User: The target is a DEAD/DEAH box helicase from Burkholderiaceae, possibly a single domain of it.

Target sequence: MSIKGIFVGINKQLDPNISELTGAVRDARALNALFLDSVPGFGAKLLVDEDATKDSVSESIFGTLASAMDDDIIVISFAGHGSPDGGIAVYDTLCSDLSGTTLSMAELGDAFKATRARAVLCILDCCFSGHAPARVLEVPAQPRSAFALEGVAGAARQTR

Starting binder: MDEKEIEDFIAIFEFFKVILELMIKSKGARVTIIVIDRDNGKFYFVVYIPDSHFDIEFVVNLDDFADSDELEKALKRFREYIKKQQ

Predicted structure:
Amino acid sequence: MSIKGIFVGINKQLDPNISELTGAVRDARALNALFLDSVPGFGAKLLVDEDATKDSVSESIFGTLASAMDDDIIVISFAGHGSPDGGIAVYDTLCSDLSGTTLSMAELGDAFKATRARAVLCILDCCFSGHAPARVLEVPAQPRSAFALEGVAGAARQTR
Amino acid sequence: MDEKEIEDFIAIFEFFKVILELMIKSKGARVTIIVIDRDNGKFYFVVYIPDSHFDIEFVVNLDDFADSDELEKALKRFREYIKKQQ
């Protein structure tokens, strides 16, 4: 049995139209460190800000899920912006093409269903604009305006 | 982080760890998705039901993590939910 973690935290995207968060990188680092310290044999991968491109996040998550054996335990966390249509914003997400540049929750849900892993715990520290998470995971992401994405992030933003 | 923020974060981490342990011991919740909704101070648990779809099963208020009795009640609800899915 191996226990594997993938921790993603994004405060600042490449697209300046996406509002900057505080705490997402800190939270991803803290979860990574706490799991490594508390769980013997835990293997972890941490992707923060400019390292958390769609390609790198997708390769890490889908690659791990696809290669998992039936005694593998997988922990995945995202801290950052959610798309109102149920996508997750990555470093290189563009407000002008949300459906093409976010991580699709529908594809992630399909990978969760298909993996051989014994257990998958996925932690999403992001907001999906009033949609129930289960419905969001089964519906493909839809293109949305930068204003809608900003609305979700702005409502969650608080000073430290 | 200030001291309270650290304590709250550690409590949330310990909760995730207990959830993972319960998933490993149970065969009823192979996939669990926890969504943290900071706007409403809530966790949503979405559990994969075989041959079906993801479903949201219950909500735990974040204020409940400051009270060990409320944390234990939330864990009891999760254990009971897992058993019902078998």

Expert: All structures and binding effects discussed here are inferred by computation, not measured.

User: The first variant is K27P. The binder's Lys27 sits in a loop and has no stable contact with the target. What does proline do there?

Expert: It is expected to help, so K27P becomes the current lead. Pro27 only grazes the target's Arg118, and the binder shifts, giving up some contacts with the target's Ala119 and Leu137. Proline may stiffen the loop, or losing a positive charge near Arg118 may matter; the contacts alone do not explain the gain.

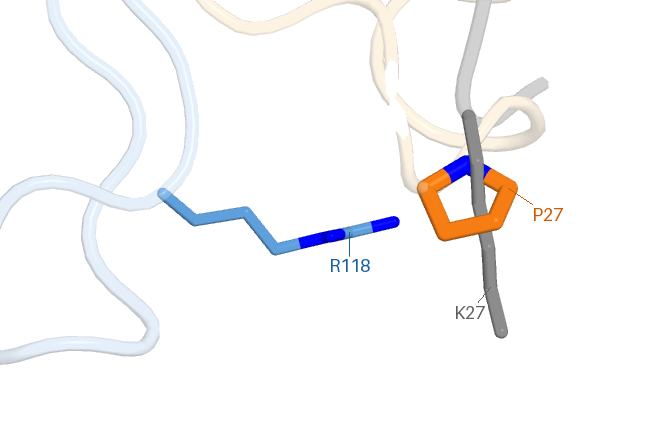
K27P near the target's Arg118, with the old side chain gray, the new one orange and target residues blue. Only one of the repeated predictions is pictured each time, with dashes for its possible hydrogen bonds; a bond that most other predictions lack is treated as absent in the text.

User: How about M23V? In the binder's helix, Met23 rests against the target's Leu121.

Expert: This substitution is expected to hurt badly. Val23 loses Leu121 and merely brushes the target's Ala119, while the binder's Leu20 trades the target's Ile73 for Phe35. Valine is probably too short to reach Leu121, and its branching is less suited to a helix.

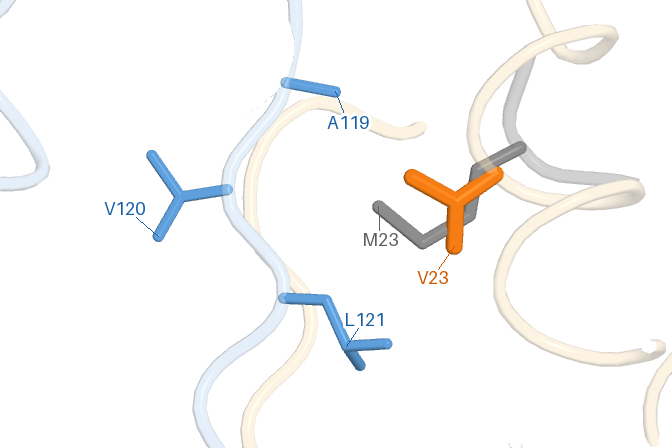
M23V beside the target's Ala119, Val120 and Leu121.

User: The binder's first residue, Met1, lies against the target's Arg26. What happens with M1W?

Expert: Tryptophan is expected to hurt. It keeps Arg26 and adds the target's Ala30, and in the shifted pose the binder's Lys17 meets the target's Val39. Extra contact brings no predicted benefit here, perhaps because the rigid ring adapts less readily than methionine.

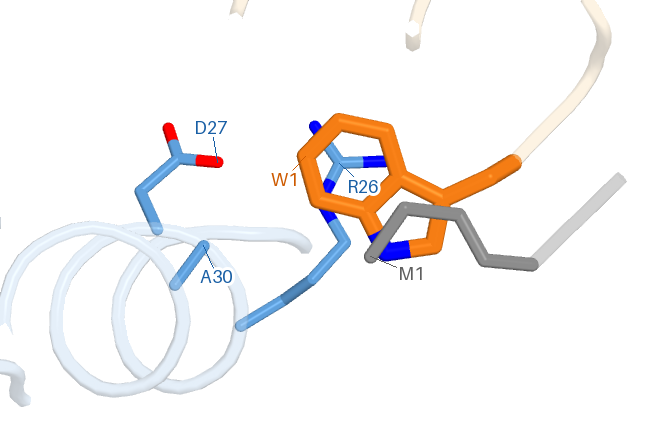
M1W with the target's Arg26, Asp27 and Ala30.

User: Next is I36V, in the binder's first strand. Ile36 touches the target's Ile123 and Asp125 and forms a backbone hydrogen bond with Leu124.

Expert: Little change is expected, and the current lead keeps Ile36. Val36 loses Ile123 but retains Asp125 and the backbone bond, while the binder's Arg30 gains contact with the target's Arg118. Both side chains are branched and suit a strand, which may explain the tolerance in this setting.

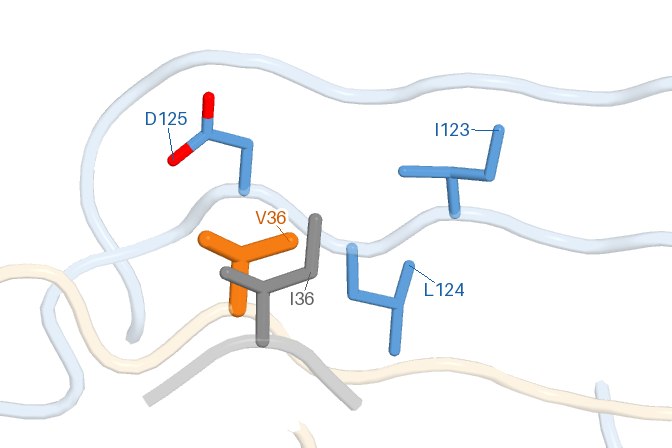
I36V alongside the target's Ile123, Leu124 and Asp125.

User: What about L20W? The binder's Leu20 reaches from the helix to the target's Ile73 and Leu121.

Expert: It is expected to hurt severely. The variant yields no reliable predicted arrangement on the target, so its contacts cannot be described. A plausible explanation is that this hydrophobic patch has room for leucine but not for tryptophan's double ring.

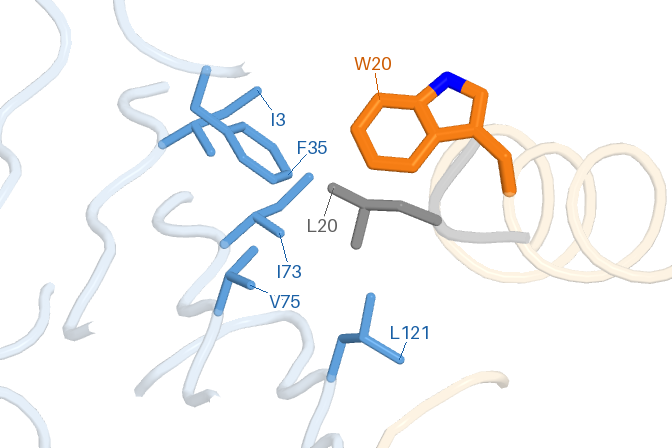
L20W with the target's Ile3, Phe35, Ile73, Val75 and Leu121.

User: Asp37, in the binder's first strand, makes only glancing contact with the target's Pro133. How does D37F fare?

Expert: Phenylalanine is expected to hurt a great deal. Phe37 lies against the target's Asp125, and the helix contacts rearrange. Despite some gains, the binder's Phe13, Met23 and Ile24 lose the target's Ser38, Leu121 and Ile73, respectively. Fitting in the ring may pull the helix off its preferred seat.

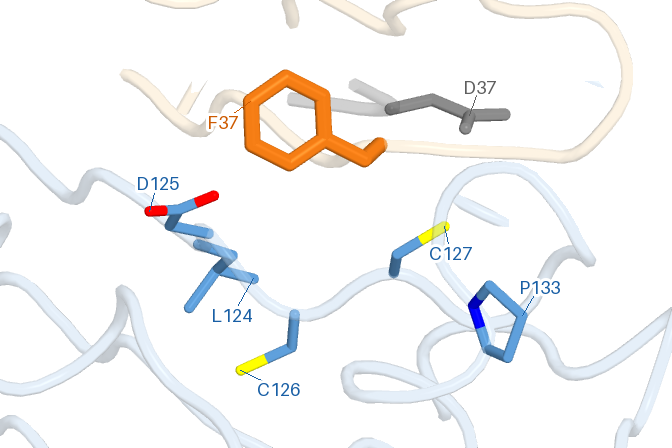
D37F near the target's Leu124, Asp125, Cys126, Cys127 and Pro133.

User: And F13V? The binder's Phe13 covers Leu34, Phe35 and Ser38 on a target helix.

Expert: The smaller side chain is expected to hurt considerably. Val13 keeps Leu34 and picks up the target's Leu31, but reaches neither Phe35 nor Ser38. This broad, largely hydrophobic surface seems to need the coverage of an aromatic ring.

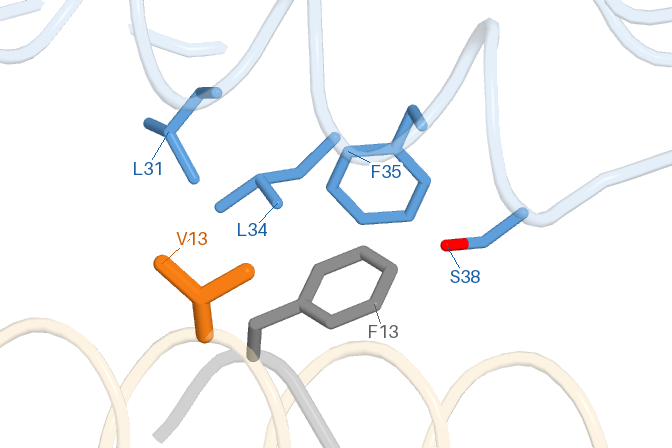
F13V facing the target's Leu31, Leu34, Phe35 and Ser38.

User: The binder's Met1 still lies against the target's Arg26. What does M1L do?

Expert: Leucine is expected to hurt. It also touches Arg26, with a shift in pose, so the contacts offer no clear explanation. As with tryptophan, methionine's flexible, unbranched chain may simply fit better.

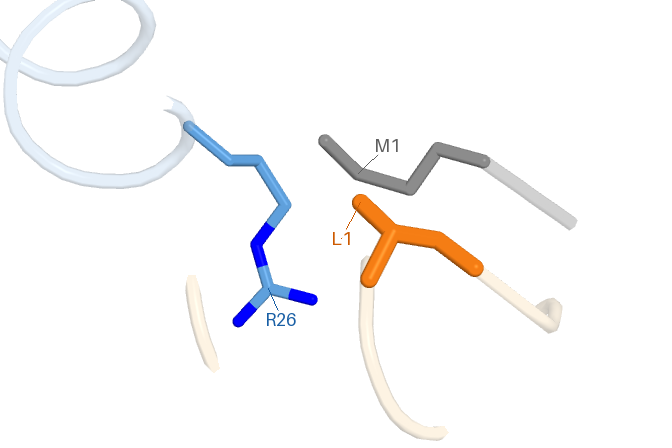
M1L next to the target's Arg26.

User: Ile19, in the binder's helix, only skims the target's Leu121. What is the outlook for I19A?

Expert: It is expected to hurt heavily. Ala19 has no persistent contact with the target, and the binder moves. So light a contact hardly accounts for the penalty; isoleucine may also support the binder's own fold or its neighbors on the helix.

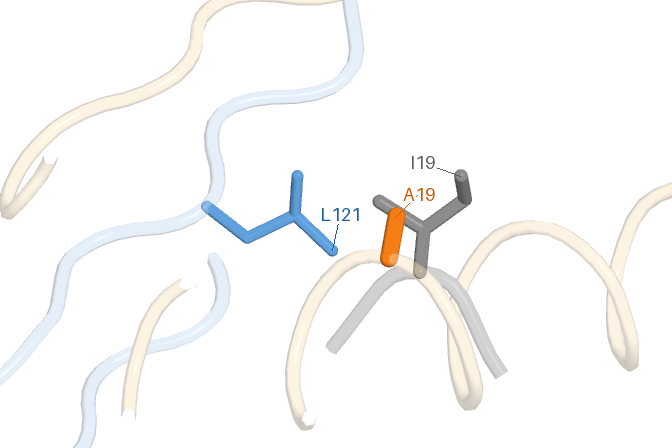
I19A near the target's Leu121.

User: In the binder's third strand, Glu57 touches the target's Leu149. How does E57V turn out?

Expert: Valine is expected to help, and the current lead now carries K27P and E57V. Val57 makes no lasting target contact, though the binder's Arg30 gains contact with the target's Arg118 as the pose adjusts. The benefit may be indirect: valine favors strands, and the substitution removes a charge that sat against a hydrophobic residue.

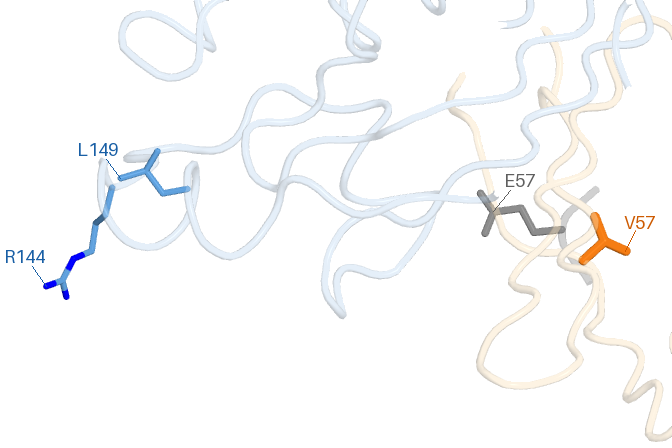
E57V with the target's Arg144 and Leu149.

User: What does I36V do in this new lead? Here the binder's Ile36 touches the target's Asp125 and has its backbone hydrogen bond with Leu124.

Expert: This time it is expected to hurt. Val36 preserves both interactions, but the neighboring Val35 loses the target's Leu124, even as the binder's Met23 gains Ala119. Since the same substitution was neutral earlier, its effect seems to depend on exactly how the strand sits.

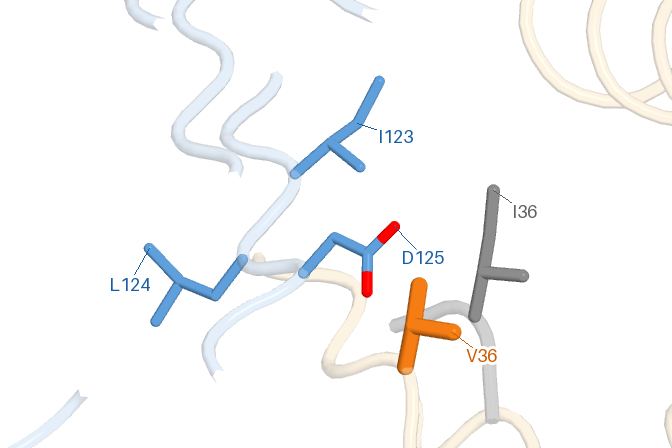
I36V in the lead carrying Val57, with the target's Ile123, Leu124 and Asp125.

User: Now I24Q. The binder's Ile24, in the helix, meets the target's Ile73 and makes a backbone hydrogen bond with Arg118.

Expert: The substitution is expected to hurt. Gln24 keeps both interactions in a shifted pose, so no lost partner explains the result. Its polar amide is probably a poorer match for Ile73 than a hydrocarbon side chain.

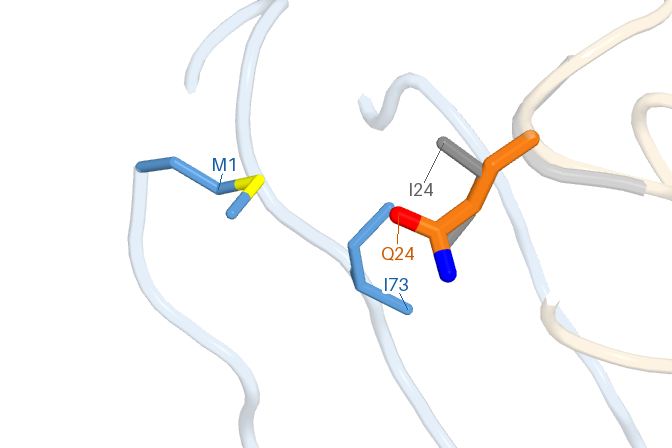
I24Q with the target's Met1 and Ile73, the old binder overlaid on the new pose.

User: What if M1K replaces the binder's Met1, which contacts the target's Arg26?

Expert: Lysine is expected to hurt. It leaves Arg26 and only brushes the target's Arg160. Elsewhere, the binder's Arg30 loses its contact with Arg118, while Met23 gains Ala119 and Ser52 forms a backbone hydrogen bond with the target's Lys113. Charge repulsion from Arg26 may contribute, but the uncharged replacements also fall short, suggesting that methionine's particular fit matters.

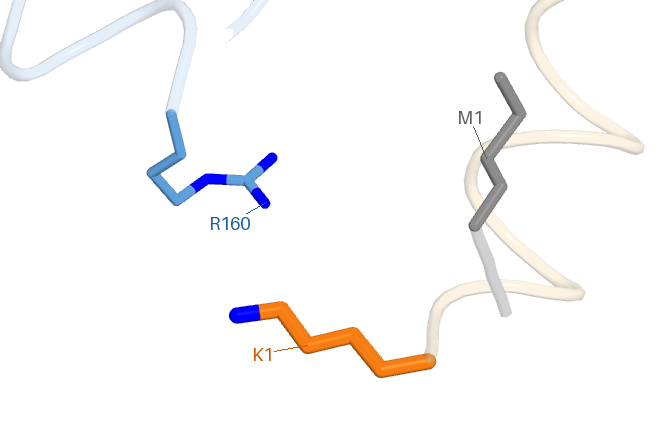
M1K near the target's Arg160, the old binder overlaid on the new pose.

User: The binder's Thr32 pairs with the target's strand through backbone hydrogen bonds to Val120 and Cys122. What comes of T32F?

Expert: It is expected to hurt sharply. The backbone bonds survive, but the binder's Leu20 loses the target's Ile73 and Leu121, and Arg30 loses its contact with Arg118. The ring probably crowds the space between strand and helix, pushing Leu20 away from its patch.

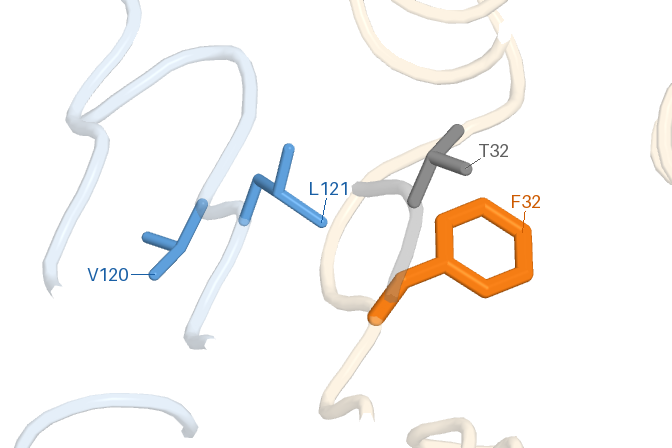
T32F beside the target's Val120 and Leu121.

User: In the current lead, the binder's Met23 rests on the target's Val120 and Leu121. How about M23R?

Expert: Arginine is expected to hurt greatly. It loses both partners and just grazes the target's Ala119, while the binder's Arg30 loses its hydrogen bond to the backbone of the target's Phe112. Taken with valine, this suggests the site needs both reach and hydrophobic character.

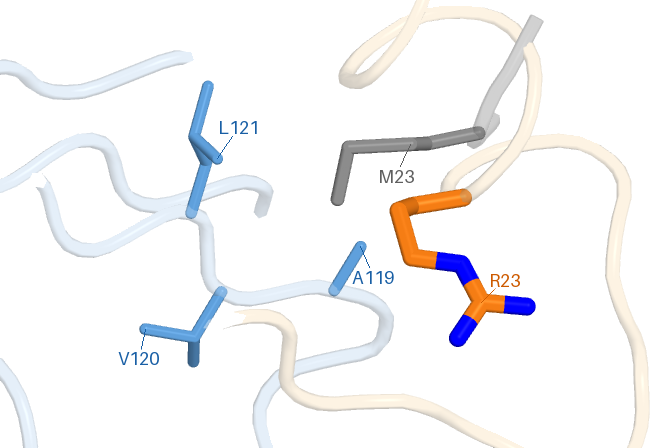
M23R with the target's Ala119, Val120 and Leu121.

User: Tyr48, in the binder's second strand, lies along the target's Lys113. What does Y48W do?

Expert: The larger ring is expected to hurt. Trp48 still touches Lys113, and the binder's Met23 gains the target's Ala119, so the contacts leave the penalty unexplained. Tyrosine's size or hydroxyl group may suit the position better.

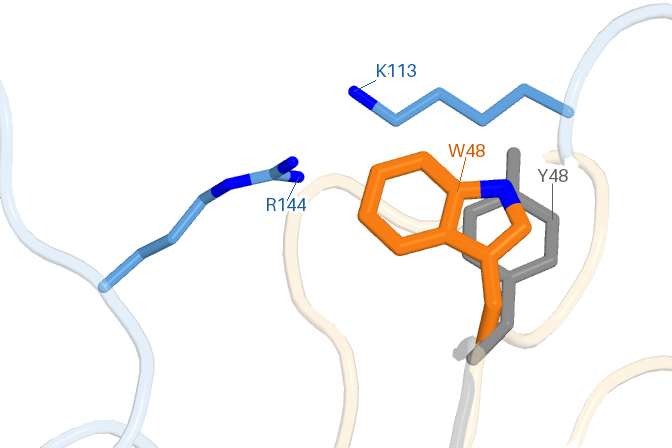
Y48W with the target's Lys113 and Arg144.

User: Which design is best overall, and what does this target want from a binder?

Expert: The best carries K27P and E57V. It is predicted to bind much better than the starting design, with a confidently modelled interface.

Final binder: MDEKEIEDFIAIFEFFKVILELMIKSPGARVTIIVIDRDNGKFYFVVYIPDSHFDIVFVVNLDDFADSDELEKALKRFREYIKKQQ

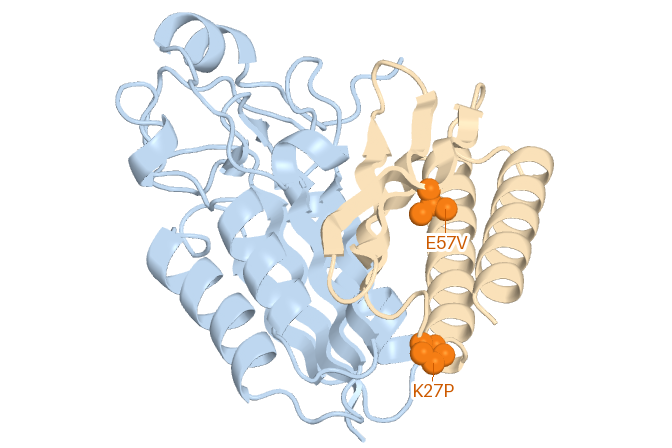
The final complex, with the target pale blue, the binder pale orange and the side chains that differ from the start as orange spheres.

The predictions favor a binder that extends the target's sheet and lays a hydrophobic helix beside it. The binder's Arg30, Thr32, Ile34 and Ile36 make backbone hydrogen bonds with the target's Val120, Cys122 and Leu124. Position 32 favors threonine over a bulky ring, and isoleucine is the safer choice at 36.

On the helix, the predictions favor aromatic Phe13 over the target's Leu34 and Phe35, medium-sized Leu20 against Ile73, Val75 and Leu121, long, nonpolar Met23 against Val120 and Leu121, and hydrophobic isoleucines at 19 and 24. At the edges, they prefer Met1 by the target's Arg26 and Tyr48 by its Lys113.

Other modelled anchors are untested by substitution. The binder's Phe9 and Phe16 meet the target's Leu31, while Val31, Ile33 and Phe54 gather around its Phe112. The binder's Arg30 also bonds to the backbone of the target's Phe112, Thr115 and Ala117, and Arg38 forms salt bridges with Asp27 and Asp125, although it lies near the like-charged Arg157.

The predictions argue against large rings at binder positions 20, 32 and 37, and against making the helix's hydrophobic face smaller or more polar. They favor leaving that face intact, with proline at loop position 27 and valine at strand position 57, where the binder makes little direct contact.